The target is thiol reductase thioredoxin from Bacillales.

Target sequence: MTTSTRIESRDSFKETIQTETPVAVEFSAGWCPDCRRLDMFMDDVLNHFDNLPLHKVDTEQLPDITSEQEVMGIPSILVFQNGEKIGHLHSADAKTPDQVSEFFSKYY

Starting nanobody, numbered sequentially along its chain: EVQLLESGGGEVQPGGSLRLSCAASGFTYEIPFSSWYRQAPGKQREWVSVIASSGSTKYAESVKGRFTISRDNAKNTLYLQMSSLRAEDTAVYYCAKQVRDSGNPMKAYWGQGTLVTVKP

All structures and changes in binding here are computed predictions, and none has been checked by experiment.

The first candidate carries Phe33Thr in CDR1 and is predicted to bind far less tightly than the starting design, our reference until a better one replaces it. The binder's Phe33 rests against Pro63 and Thr66 in a target helix. Threonine is short and branched and may cover that surface poorly, though the variant cannot be placed reliably on the target.

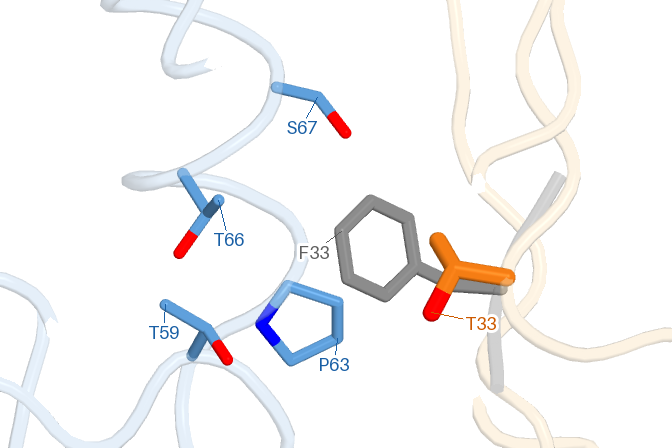
Phe33Thr is laid onto the reference pose near target Pro63 and Thr66, with the old side chain gray, the new one orange and target residues blue. The close-ups each come from a single predicted structure, whose polar contacts are dashed; some don't hold up in repeat predictions, and the text doesn't count them.

Relative to the reference, Arg100Gln in CDR3 makes the predicted interaction much weaker. Arginine lies against target Trp31 and forms a salt bridge with target Glu60. Neutral glutamine cannot make that charge pair, but without a trustworthy model of the complex, the cause stays uncertain.

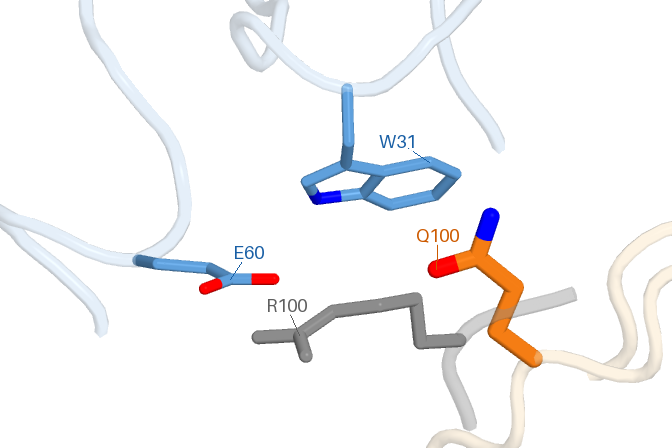
Arg100Gln is overlaid on the reference pose beside target Trp31 and Glu60.

Val50Trp in CDR2 appears highly detrimental to predicted binding. The compact valine fits against Pro63 and Asp64 of the target helix. No dependable arrangement emerges with tryptophan, whose large indole ring plausibly lacks room here. Valine stays.

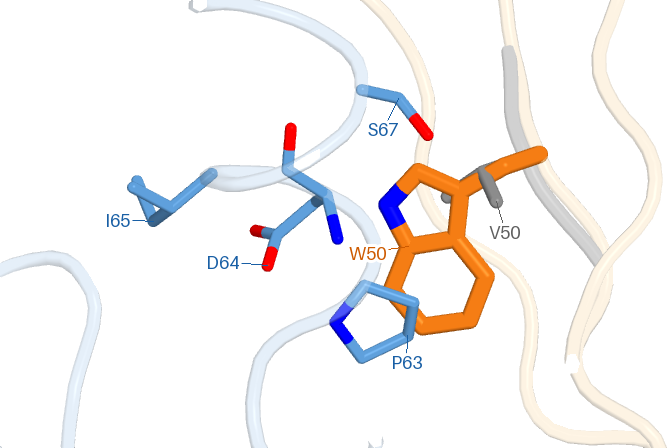
Val50Trp is laid onto the reference pose near target Pro63, Asp64 and Ser67.

Predicted affinity following Lys58Ser in CDR2 turns out higher, and this candidate becomes the reference. Both side chains contact target Asp64, and the lysine makes no salt bridge despite its opposite charge. Serine may keep the contact at less cost than holding a long, flexible chain still.

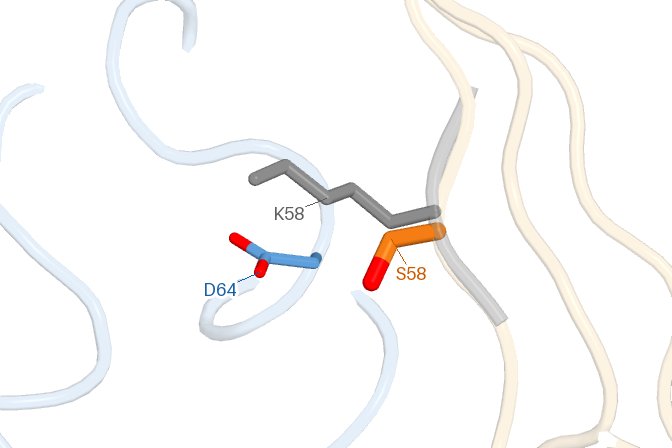
Lys58Ser is shown beside target Asp64.

If you make Phe33Gln in this new reference, predicted binding goes down. Glutamine still meets target Pro63 but loses target Thr66. Elsewhere, binder Tyr37 trades packing for a hydrogen bond at target Ser67, and binder Ala52 reaches target Pro63, while contacts with target Thr59 and Glu60 disappear. The gains seem not to repay the losses, so phenylalanine stays.

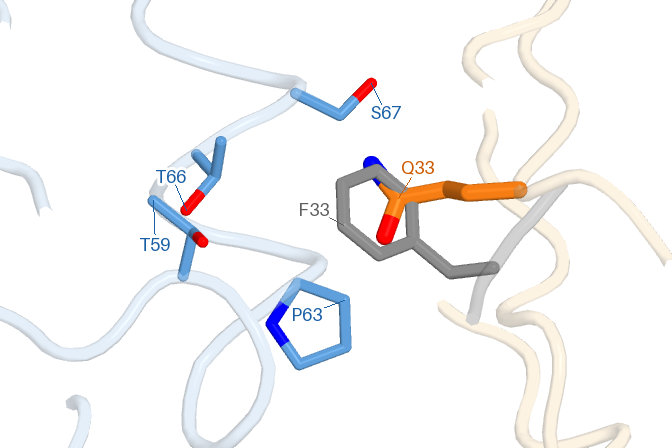
Phe33Gln is shown with target Thr59, Pro63, Thr66 and Ser67.

Pro32Leu within CDR1 favors binding in the prediction and joins Ser58 in the reference. Proline sits against target Glu60, whereas leucine only grazes target Trp31. Binder Phe33 gains target Ser67, binder Met106 exchanges target Thr59 for Gly73, and binder Val50 loses target Pro63. Removing proline's backbone constraint may let the interface settle differently.

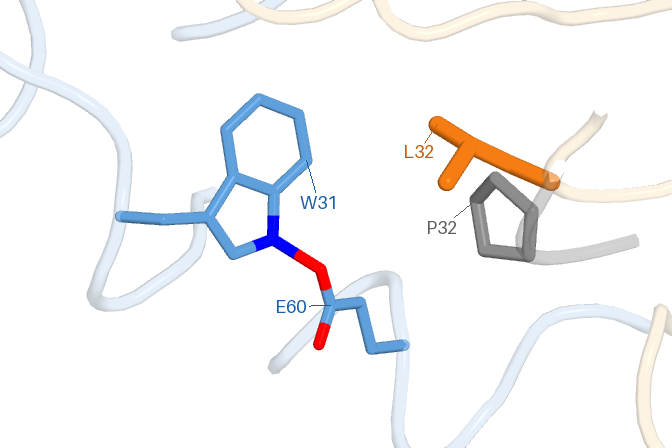
Pro32Leu is shown with target Trp31 and Glu60.

The Ala108Ile candidate is predicted to bind far less tightly than the reference. This CDR3 alanine sets its methyl group against Met72 in a target loop. Isoleucine is also hydrophobic, but yields no convincing complex. The likely lesson is that a nonpolar contact can have a strict size limit.

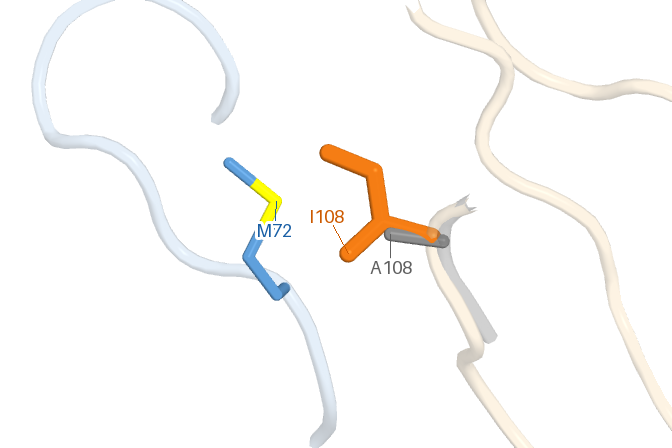
Ala108Ile is overlaid on the reference pose beside target Met72.

Arg100Ser makes the predicted interaction neither clearly stronger nor weaker, and the reference stands. Serine gives up the salt bridge to target Glu60 and scarcely reaches target Trp31. The bridge therefore looks dispensable in this background, and lost charge alone is a doubtful explanation for the glutamine result.

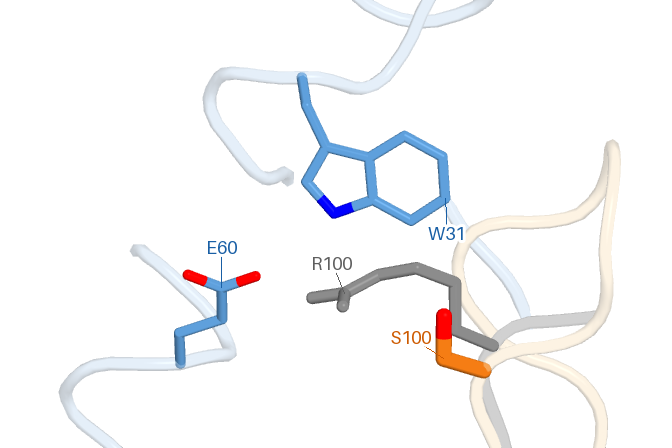
Arg100Ser is shown with target Trp31 and Glu60.

Val50Arg appears very damaging to computed binding. In the current reference, valine contacts target Asp64 and Ser67. Arginine could in principle pair with the aspartate, yet the variant has no reliable bound position. Together with tryptophan, it suggests that space matters more here than a complementary charge.

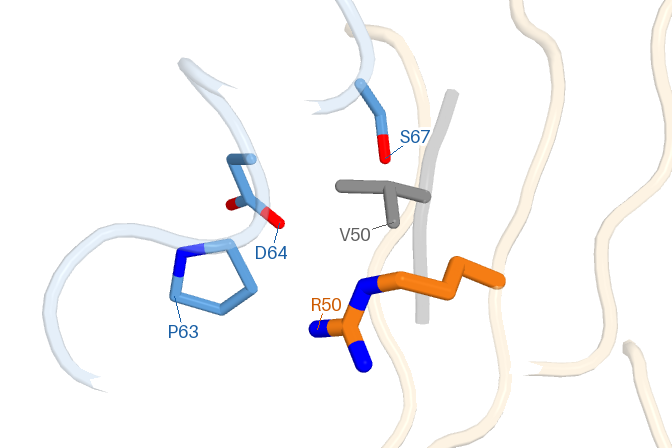
Val50Arg is shown with target Pro63, Asp64 and Ser67.

Modelled affinity following Met106Tyr in CDR3 turns out much lower. Methionine lies along the target loop of Val71, Met72, Gly73 and Ile74. Tyrosine keeps target Gly73 and Ile74 but exchanges Val71 and Met72 for Trp31 and Thr66. A rigid ring with a polar tip probably follows this loop less well than a flexible chain.

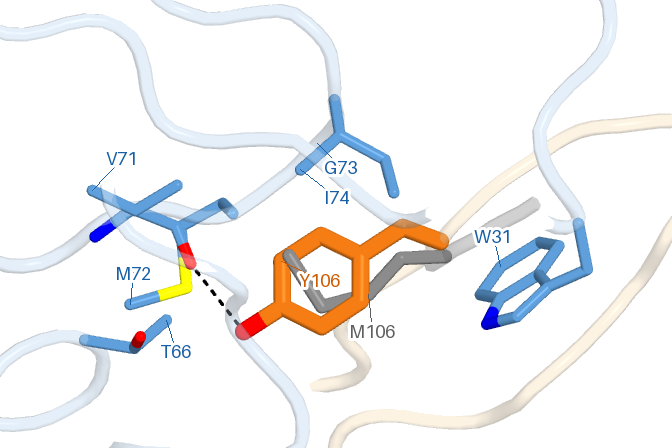
Met106Tyr is shown with target Trp31, Thr66 and Val71 through Ile74.

If you make Arg100Leu, expected binding goes down. Leucine maintains contact with target Trp31 but cannot pair with target Glu60. Since serine loses the same bridge without a clear penalty, the contacts do not explain the difference. Arginine is retained.

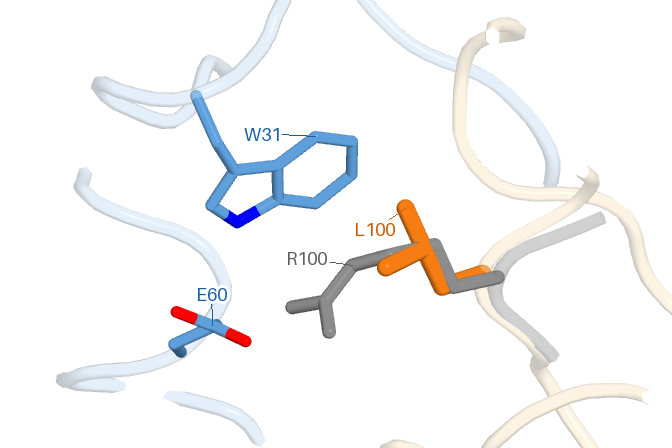
Arg100Leu is shown beside target Trp31 and Glu60.

Met106Phe disfavors binding in the prediction, though less severely than tyrosine. Phenylalanine keeps the target loop contacts from Val71 to Ile74 and adds target Thr59, while binder Pro105 loses target Ile74. The ring may disturb the local fit, with tyrosine's hydroxyl adding a further cost. Methionine remains.

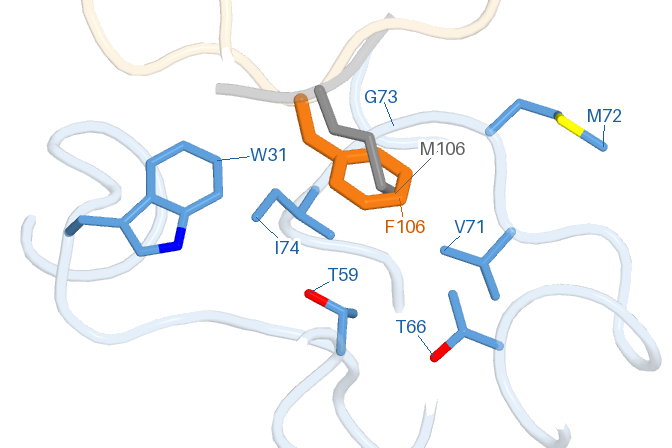
Met106Phe is shown with target Thr59 and Val71 through Ile74.

The Pro105Gln candidate is predicted to bind more tightly and becomes the reference, keeping Leu32 and Ser58. This CDR3 proline lies against target Trp31, Cys32 and Ile74, whereas glutamine only brushes target Trp31 and Asp34. The benefit may come from loop rearrangement, as binder Gln98 gains target Met72 and binder Asn104 gains target Trp31. It comes even though binder Arg100 loses its salt bridge, binder Met106 leaves target Val71, and binder Glu30 approaches the like-charged target Glu60.

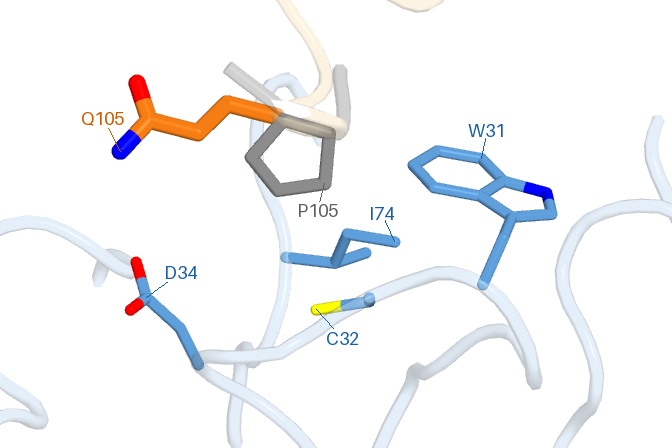
Pro105Gln is shown with target Trp31, Cys32, Asp34 and Ile74.

Relative to this reference, Asn104Arg in CDR3 leaves the predicted interaction about as strong, and is not kept. Asparagine touches target Trp31 and Pro33, while arginine retains only the proline. The added charge finds no partner, and the lost contact seems to cost little.

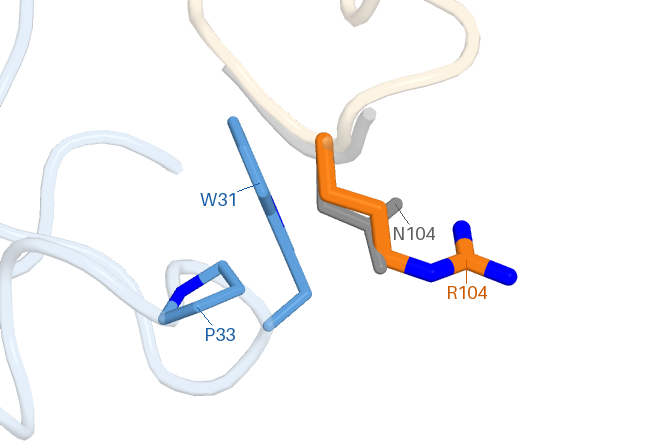
Asn104Arg is shown with target Trp31 and Pro33.

Asn104Phe appears inconsequential for predicted binding, so asparagine stays. Phenylalanine meets the same target residues, Trp31 and Pro33. Aromatic rings often pack well against such partners, but this position seems to care little about side-chain chemistry.

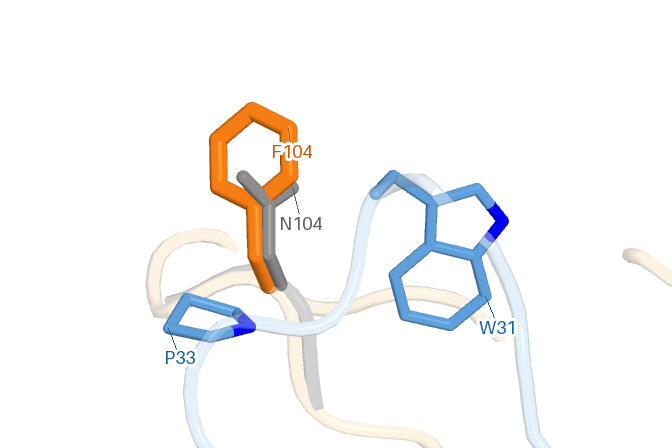
Asn104Phe is shown beside target Trp31 and Pro33.

Computed affinity following Gln105Thr turns out essentially unchanged, and glutamine is kept. Both polar side chains merely skim target Trp31 and Asp34. This fits the idea that the earlier gain comes from removing proline more than from anything particular to glutamine.

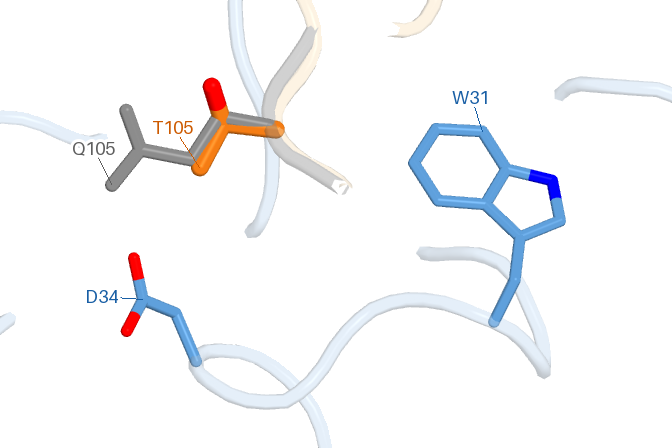
Gln105Thr is shown with target Trp31 and Asp34.

If you make Phe33Asn, predicted binding stays about level, and the reference holds. The ring's packing against target Pro63, Thr66 and Ser67 gives way to a hydrogen bond with the backbone of Pro63, and binder Tyr37 gains target Met72. A well-placed short amide may compensate for lost packing. Threonine and glutamine were tried in earlier backgrounds, however, so the comparison is imperfect.

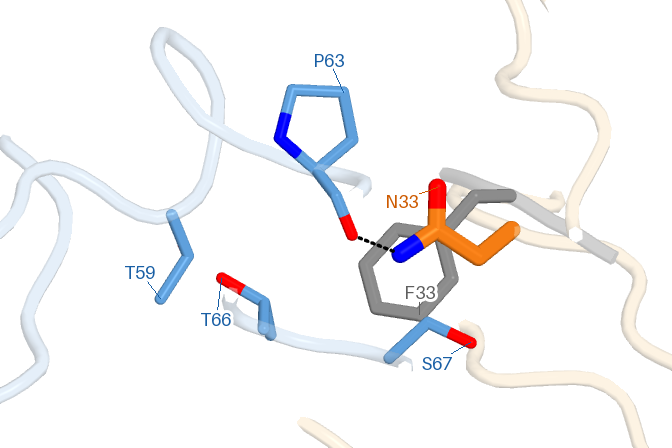
Phe33Asn is shown with target Thr59, Pro63, Thr66 and Ser67.

Gly103Leu within CDR3 has a roughly neutral influence on predicted binding and is not carried forward. Glycine and leucine alike make only glancing contact with target Pro33, so the added hydrophobic side chain probably finds little to bury itself against.

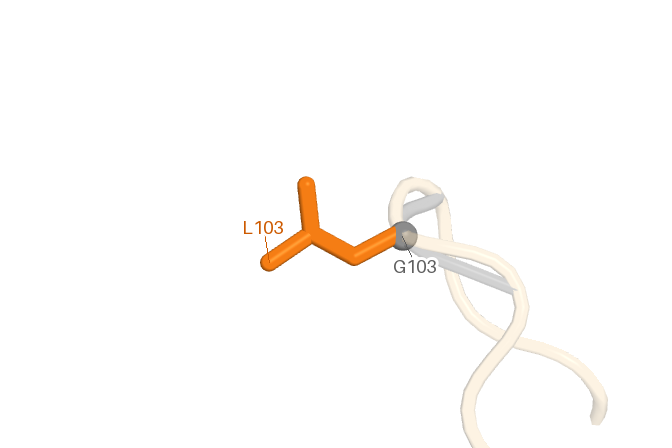
Gly103Leu is shown in close-up.

The best design overall combines Pro32Leu, Lys58Ser and Pro105Gln. It is predicted to bind far better than the start, with a confidently modelled interface.

Final sequence: EVQLLESGGGEVQPGGSLRLSCAASGFTYEILFSSWYRQAPGKQREWVSVIASSGSTSYAESVKGRFTISRDNAKNTLYLQMSSLRAEDTAVYYCAKQVRDSGNQMKAYWGQGTLVTVKP

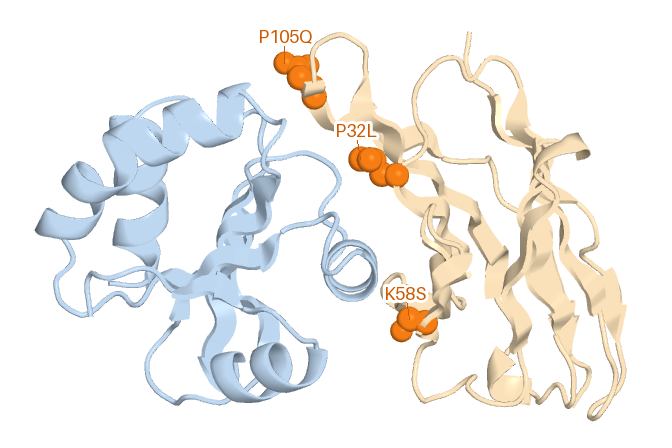
The final complex is shown with the target pale blue, the binder pale orange and the side chains from Pro32Leu, Lys58Ser and Pro105Gln as orange spheres.

The predictions favor a binder that fits closely along the target's helix around Pro63 to Glu68 and the following loop through Ile74. Against the helix, they favor compact Val50, small Ser58, and either a packing phenylalanine or a hydrogen-bonding asparagine at binder position 33. Against the loop, they favor flexible Met106 and small Ala108. Binder residues that were never varied complete the modelled interface: Ser35, Tyr37 and Trp47 hydrogen-bond to target Ser67, Arg45 pairs with target Glu70, and Gln98 and Trp110 rest against target Met72.

Near target Trp31, the predictions prefer leucine over proline at binder position 32, and glutamine or threonine at 105. Binder position 100 accepts arginine or serine, while larger side chains at 103 and 104 bring no clear gain. The binder substitutions to avoid, on these predictions, are bulky residues at 50 and 108, aromatic rings at 106, threonine or glutamine at 33, and glutamine or leucine at 100.